# Mutational analysis of a minibinder against a Micromonospora GGDEF domain-containing protein

Target, a GGDEF domain-containing protein from Micromonospora: MLSHQHHVAELEARVAQLTAERDRYRHLALHDPLTGVLNRNGLAEHWRHVDPSHQLGLLDLDKFKAINDGHGHDAGDAVLVSVARQLGRLGTVARLGGDEFAIVGPPVPGVVPVWWVVLPDGQQITVGGTIGWADEVIPGDLAETLHRADIAMYAAKRRPVPARSRPGRRRVRDAVSVPVQRPGAGAR

Starting design, a 90-residue minibinder: MSRRERRRERFEELMREAFEFFEEQFERFEDQAERFEERIERRMERLDEEEADDDDKEEFKKRAERQFEWYVRLFLSQVEDIFEQLERLR

Here is the predicted structure of the unmutated complex.
């Protein structure tokens, strides 16, 4: 009796331990280790239950290679973490690799996102991005939906940013969309 | 100049740069909000001309409301992130 109860308890503890390890490995398999948001596999899993009223957006950071080249990879990592944190406040986010993110939510056409980031060395930069929204969510087919979002993102990269929406209003200087520069260069 | 004085001067410079960035983004937010309102108004006029039923108009209004809220949240997320960055440096 007591020996049987100890054996059963030991097996239950081993099952719990193996279950916890599987859950940990599942988490690692579904999330980006740098930013903590979903990876491509995690996005695919989320897509199985996606709300049909939501759309998929692809975001690419403008001139991200230049940030790495000019400030080092620690700076690029800091930018990726900052972008992911800001986007995560809005909804479901995945990092697909490099400087590319996926966003699940209502489409916001015409918005040009910009991030204000303080790098590890204390320098401040402004990072822009280009986002394209899929014209249709295809349930059960993340790959086709990503393809449609990629087409929209490519088209957005070819389209000039509108100069102004109000006649006669002076546009703020291009510090918002500029290449990586030293902090304060455009401030006045 | 001491290390404490240099850190304070850098923080104050970053504060000024952040406020200038907020001003720029607020102007862009106003411009984009105006264009969004104009698009909504034009679309509603088309739905009226097409004699769209009440369910179609309501669905469009709900979609527009969600898009605008998302846009506002995007702007506020920028503000919140900058504030958090500055607090870490204080």
């Amino acid at each position: 009796m007591l020996s049987h109860q100890h054996h059963v308890a030991e097996l239950e503890a081993r099952v719990a331990q193996l279950t916890a390890e599987r859950d940990r490995y599942r988490h690692l398999a579904l999330h980006d280790p740098l930013t903590g948001v979903l990876n491509r596999n995690g996005l695919a899993e989320h897509w199985r239950h996606v709300d049909p009223s939501h759309q998929l957006g692809l975001l690419d950071l403008d001139k991200f290679k230049a940030i790495n080249d000019g400030h080092g990879h620690d700076a690029g990592d800091a930018v990726l973490v900052s972008v992911a944190r800001q986007l995560g406040r809005l909804g479901t986010v995945a990092r697909l690799g490099g400087d590319e993110f996926a966003i699940v939510g209502p489409p916001v056409p015409g918005v040009v996102p910009v991030w204000w980031v303080v790098l590890p060395d204390g320098q401040q930069i402004t990072v822009g991005g280009t986002i394209g929204w899929a014209d249709e969510v295809i349930p059960g087919d993340l790959a086709e939906t990503l393809h449609r979002a990629d087409i929209a993102m490519y088209a957005a990269k070819r389209r000039p940013v509108p100069a102004r929406s109000r006649p006669g209003r002076r546009r703020v200087r291009d510090a918002v969309s500029v290449p990586v520069q030293r902090p304060g260069a455009g401030a006045r | 100049m001491s290390r404490r004085e240099r850190r304070r001067e850098r923080f104050e410079e970053l504060m000024r740069e952040a406020f200038e960035f907020f001003e720029e983004q607020f102007e862009r937010f106003e411009d984009q909000a105006e264009r969004f309102e104009e698009r909504i108004e034009r679309r509603m006029e088309r739905l009226d001309e097409e004699e769209a039923d009440d369910d179609d108009k309501e669905e469009f209004k709900k979609r527009a409301e969600r898009q605008f809220e998302w846009y506002v949240r995007l702007f506020l997320s920028q503000v919140e992130d900058i504030f958090e960055q500055l607090e870490r440096l204080r």

The site combined a hydrophobic surface, including target Leu90, Val114 and Trp116, with exposed backbone groups and several arginines. Binder helix 1 lay against the strand bearing Trp116. Helix 2 ran from the target's Pro106–Val111 loop, along the helix carrying Leu90, Arg89 and Arg85, to Val118.

No assay was performed, and all structures and effects on binding were computed. Each mutant was made from the running best, initially the starting design, and compared with it.

## Glu13Gln/Glu20Asp/Leu74Lys

With Glu13Gln/Glu20Asp/Leu74Lys, the binder was predicted to grip the target far worse. Neither helix 1 glutamate had made a steady contact, whereas Leu74 on helix 2 had rested against target Leu90. The mutant could not be placed reliably. Burying a lysine's charge was a likely cause, although that mutation was not tested alone.

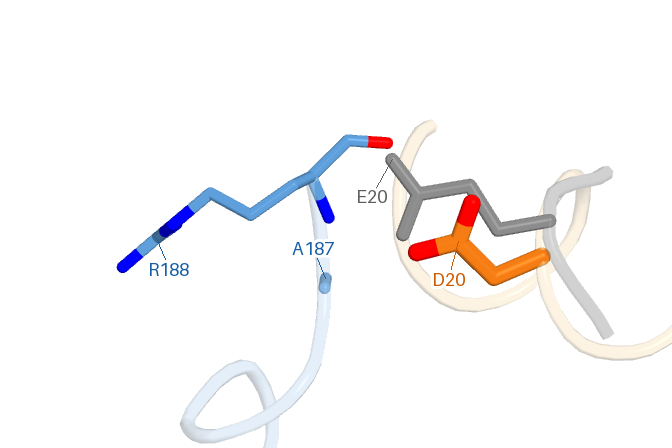
Glu20Asp laid onto the earlier pose near target Ala187 and Arg188, with the old side chain gray, the new one orange and target residues blue. In every panel, a dashed line is a polar contact in that particular model; only those that persist from model to model count as bonds in the text.

## Leu74Gly

Leu74Gly plausibly weakened binding, according to the prediction. Glycine only grazed target Leu90 and Gly110, and as the pose shifted, binder Trp70 lost its packing against target Val108 and Trp133. New contacts from neighbouring residues did not compensate, suggesting that position 74 needed hydrophobic bulk. Glycine may also have destabilised the helix.

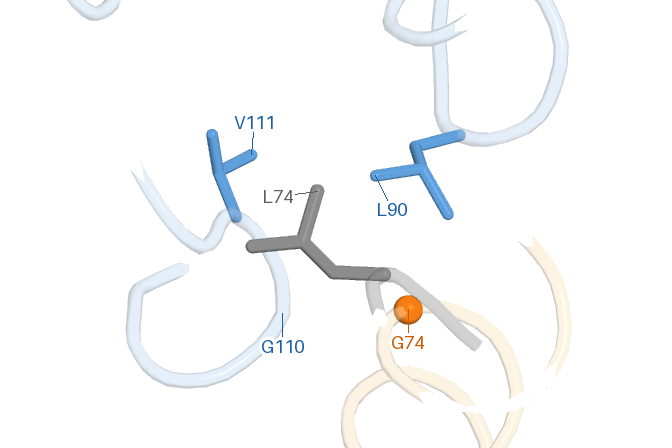
Leu74Gly with target Leu90, Gly110 and Val111.

## Leu14Phe/Leu74Phe/Leu86Ala

In the model, Leu14Phe/Leu74Phe/Leu86Ala left the binder far worse at binding. Leu14 had packed against target Trp116 and Gln124, Leu74 had met Leu90, and Leu86 had brushed Trp116. No dependable pose emerged, so the contacts could not identify the cause. Keeping these positions nonpolar was evidently not enough.

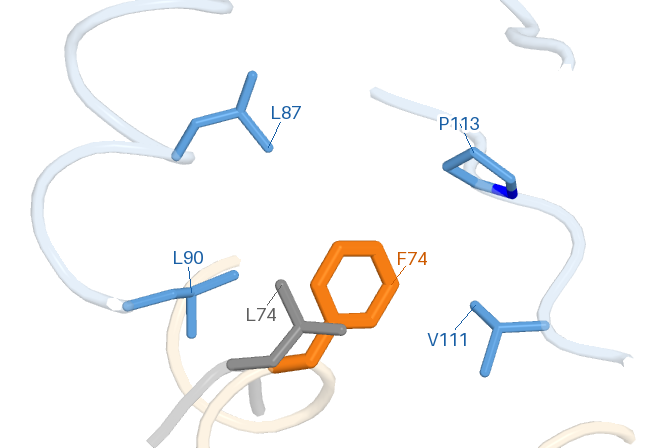
Leu74Phe with target Leu87, Leu90, Val111 and Pro113.

## Glu17Ser/Gln32Tyr

Glu17Ser/Gln32Tyr was predicted to enhance affinity and became the running best. Both original helix 1 residues had made only marginal contact. Ser17 hydrogen-bonded to target Trp116 and Gln124 and sat against the tryptophan, while Tyr32 packed against target Val108 and Val111. A short hydroxyl side chain probably fitted the strand better than a long acid, and the aromatic ring suited the valines, but their contributions were not separated.

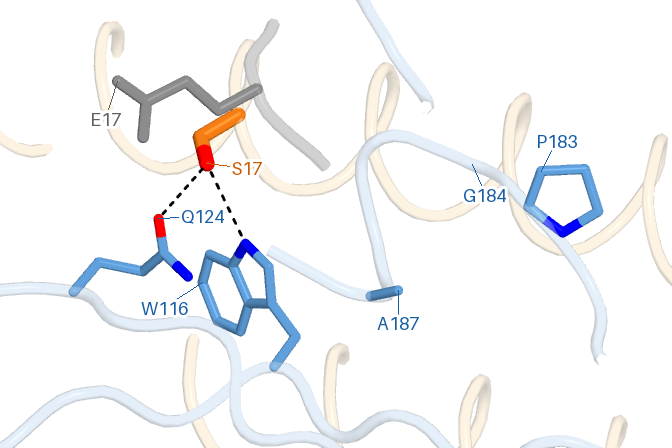
Glu17Ser with target Trp116, Gln124 and Pro183.

## Glu24Phe/Glu27Trp/Gln85Glu

With Glu24Phe/Glu27Trp/Gln85Glu, the modelled grip was about the same, and the mutations were not kept. From previously little-used positions, Phe24 reached target Val178 and Pro179, and Trp27 reached Arg166. On helix 2, Glu85 stayed against target Trp116 but lost glutamine's hydrogen bonds to the Trp116 and Val118 backbone, consistent with a carboxylate's inability to donate them. Gains and losses may have cancelled.

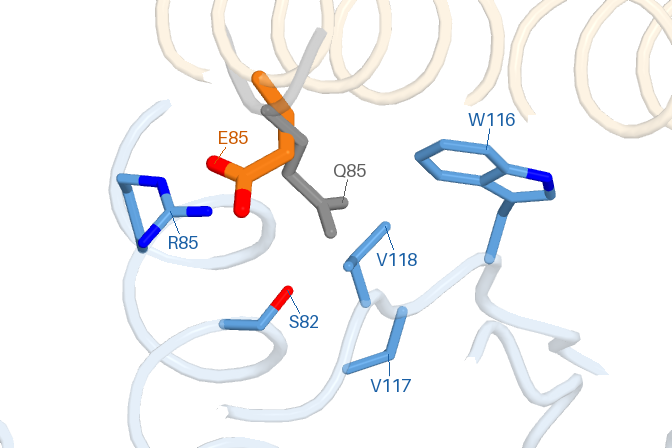
Gln85Glu with target Trp116, Val117 and Val118.

## Asp55Glu

With Asp55Glu in place, the binder was expected to bind much as before, and the running best stood. Neither acid made steady contact with the target from this helix 2 position.

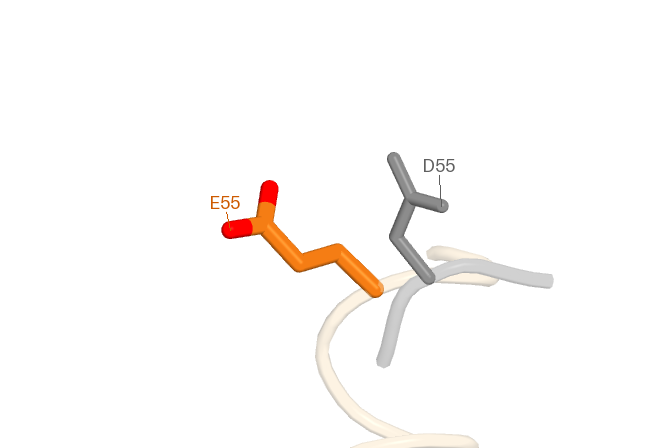
Asp55Glu, with the old binder laid onto the new pose and no target residue close enough to draw.

## Leu14Gln

In the model, Leu14Gln appeared to leave the binder worse at binding. Glutamine traded leucine's packing against target Trp116 and Gln124 for a hydrogen bond to the Gly122 backbone. Binder Arg10 lost its own bond to that backbone, and Ser17 its bond to Gln124. A polar contact thus seemed a poor substitute for nonpolar cover over the tryptophan.

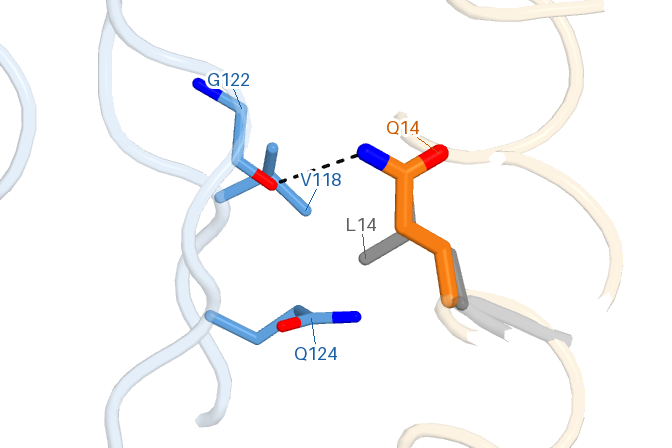
Leu14Gln with target Val118, Gly122 and Gln124, the old binder laid onto the new pose.

## Arg39Leu/Trp70Tyr/Ile82Phe

Arg39Leu/Trp70Tyr/Ile82Phe was predicted to lower affinity sharply. Position 39 on helix 1 lost a glancing contact with target Pro109. On helix 2, Phe82 met target Trp116 as isoleucine had, while Tyr70 retained Leu90, Pro106 and Val108 but no longer reached Ile103 or Trp133. A hydroxyl in this hydrophobic patch, or crowding at position 82, could have been responsible.

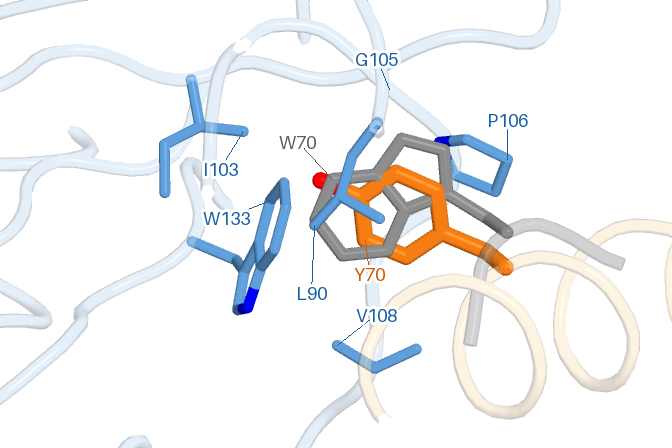
Trp70Tyr with target Leu90, Ile103, Pro106, Val108 and Trp133.

## Arg73Val/Leu74Ile/Gln85Tyr

With Arg73Val/Leu74Ile/Gln85Tyr, the computed grip was far worse. Arg73 had hydrogen-bonded to the backbone of target Arg89 and Leu90, whereas valine scarcely reached Leu90. Ile74 still packed there, and Tyr85 lay against target Trp116 and Val118 without glutamine's backbone bonds. The lost hydrogen bonds may have mattered, as may placing adjacent β-branched residues in helix 2.

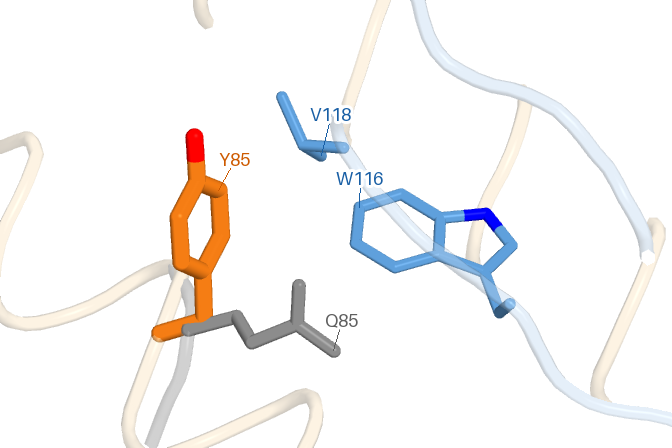
Gln85Tyr with target Trp116 and Val118, the old binder laid onto the new pose.

## Arg66Lys/Gln85Met

With Arg66Lys/Gln85Met in place, the binder was expected to bind worse. Lys66 on helix 2 only brushed target Pro106, where arginine had packed. Met85 covered target Trp116, Val117 and Val118 but made no backbone hydrogen bonds. Although neither mutation was isolated, the result again suggested that packing did not replace the amide's bonds to this strand.

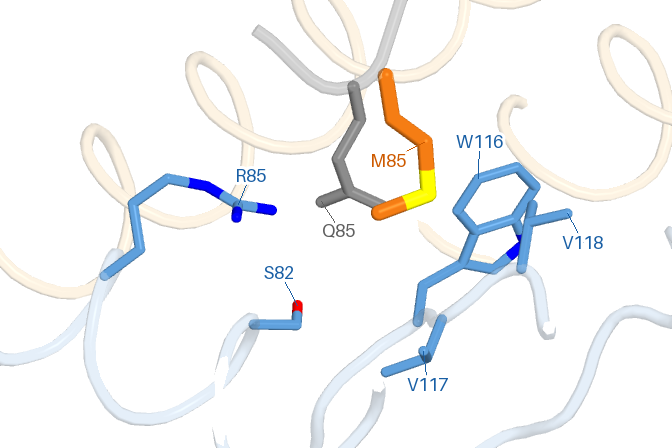
Gln85Met with target Trp116, Val117 and Val118.

## Glu27Ala/Arg73Ile

In the model, Glu27Ala/Arg73Ile made for a poorer binder. Ala27 gave up only a faint contact with target Arg173. Ile73 kept the packing against target Leu90 but lost arginine's backbone hydrogen bonds, and binder Ser77 lost its bond to the Gln86 backbone. Position 73 therefore seemed the likelier source of the decline.

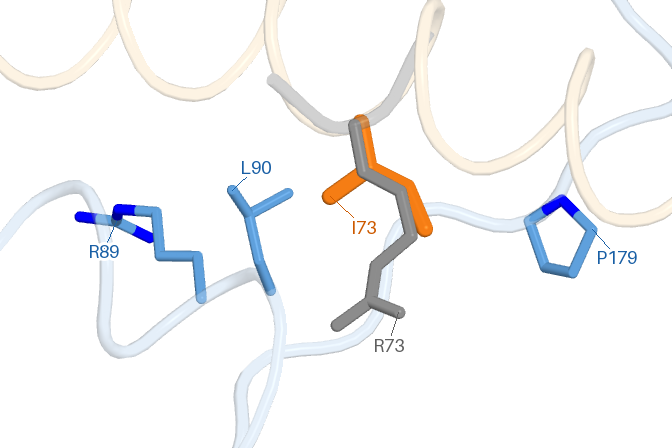
Arg73Ile with target Arg89, Leu90 and Pro179, the old binder laid onto the new pose.

## Leu74Trp/Gln78Tyr/Asp81Glu

Leu74Trp/Gln78Tyr/Asp81Glu was predicted to enhance affinity, and these mutations joined the running best. Where leucine had met only target Leu90, Trp74 also reached Leu87, Val111 and Pro113. Tyr78 preserved glutamine's hydrogen bond to the target Val114 backbone and added packing against Gln86 and Val114. Glu81 kept the salt bridges to target Arg85 and Arg89 and the bond to Ser82, losing a bond to Gln86 but packing more broadly.

Together, the larger side chains appeared to fill space along helix 2 while preserving most of their polar contacts, though none could be credited alone. The gain came despite binder Tyr32 losing its packing against target Val108 and Val111.

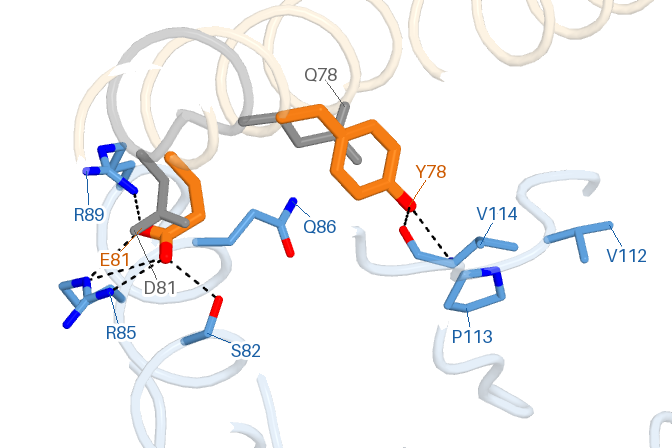
Asp81Glu and Gln78Tyr with target Ser82, Arg85, Gln86, Arg89 and Val114.

## Trp70Phe/Arg73Lys

With Trp70Phe/Arg73Lys, the predicted grip was about the same, and the pair was not adopted. Phe70 kept tryptophan's contacts with target Leu90, Gly105 and Pro106 and also met Ile103 and Val108. Lys73, like arginine, packed against Leu90 and bonded to its backbone. A hydrophobic ring and a long hydrogen-bond donor apparently sufficed.

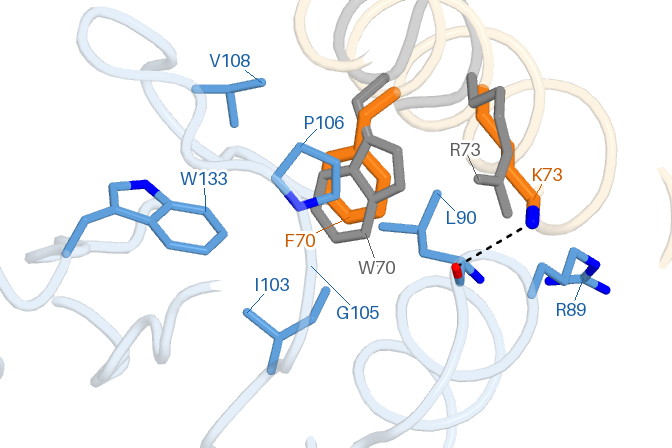
Trp70Phe and Arg73Lys with target Leu90, Ile103, Gly105, Pro106 and Val108.

## Arg10Tyr

Arg10Tyr improved predicted binding and was carried forward. By this stage, Arg10 on helix 1 only skimmed target Gly122. Tyrosine hydrogen-bonded to that residue's backbone and packed against both Gly122 and the target's Val180–Pro183 loop. This single mutation accounted for the gain, probably because a rigid ring supplied a packing surface while positioning its hydroxyl.

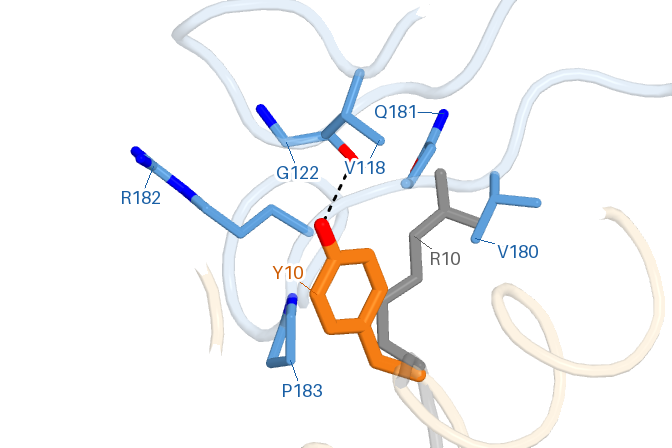
Arg10Tyr with target Gly122 and Val180–Pro183, the old binder laid onto the new pose.

## Glu27Asp

In the model, Glu27Asp left the binder no better or worse at binding, and it was not retained. Glu27 had by now formed a salt bridge with target Arg164 and packed against Arg169, whereas the shorter aspartate made no steady contact. These loop interactions probably contributed little.

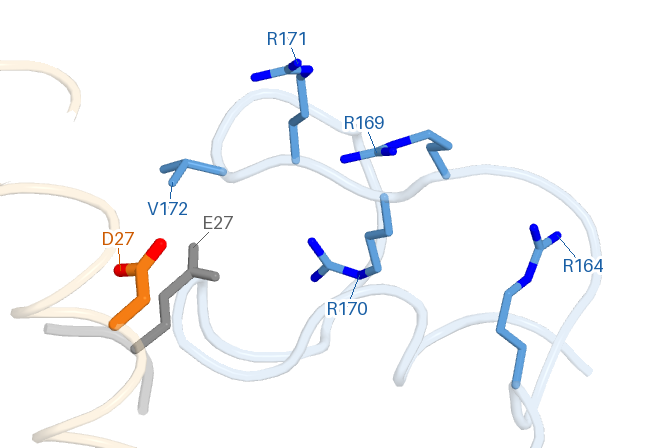
Glu27Asp with target Arg164, Arg169 and Val172.

## The final design and the target's preferences

The best design carried Arg10Tyr/Glu17Ser/Gln32Tyr/Leu74Trp/Gln78Tyr/Asp81Glu. It was predicted to bind far better than the starting design, with a confidently modelled interface.

Final sequence: MSRRERRREYFEELMRSAFEFFEEQFERFEDYAERFEERIERRMERLDEEEADDDDKEEFKKRAERQFEWYVRWFLSYVEEIFEQLERLR

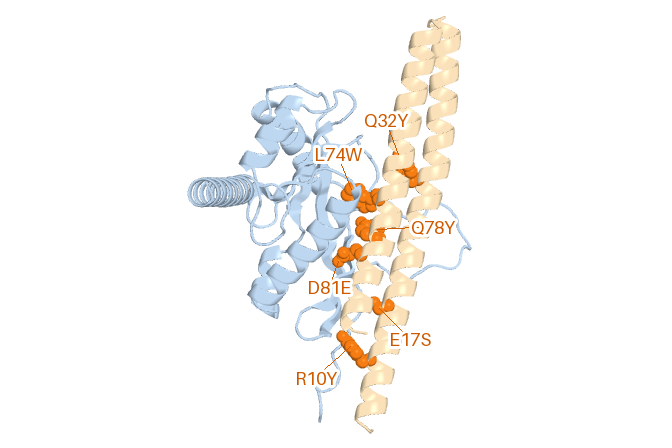
The final complex, with the target pale blue, the binder pale orange and side chains that differ from the start as orange spheres.

On binder helix 1, the predictions favoured tyrosine at position 10 and leucine at 14, with a small polar Ser17, Ala18 and Phe21 helping to cover target Trp116. On helix 2, they favoured tryptophan or phenylalanine at 70, and the combination of Trp74 in the hydrophobic patch by target Leu90, Tyr78 against Val114 and Glu81 facing Arg85 and Arg89. Side chains able to donate hydrogen bonds to target backbone also appeared useful: glutamine at 85 and, less certainly, arginine or lysine at 73, whose contact did not persist in the final model. Positions 27 and 55 tolerated either acid.

The predictions disfavoured glycine at 74 and glutamine at 14. On the weaker evidence of combined mutations, they also argued against lysine at 74, tyrosine at 70, and exchanging the backbone hydrogen bonds of positions 73 and 85 for packing alone.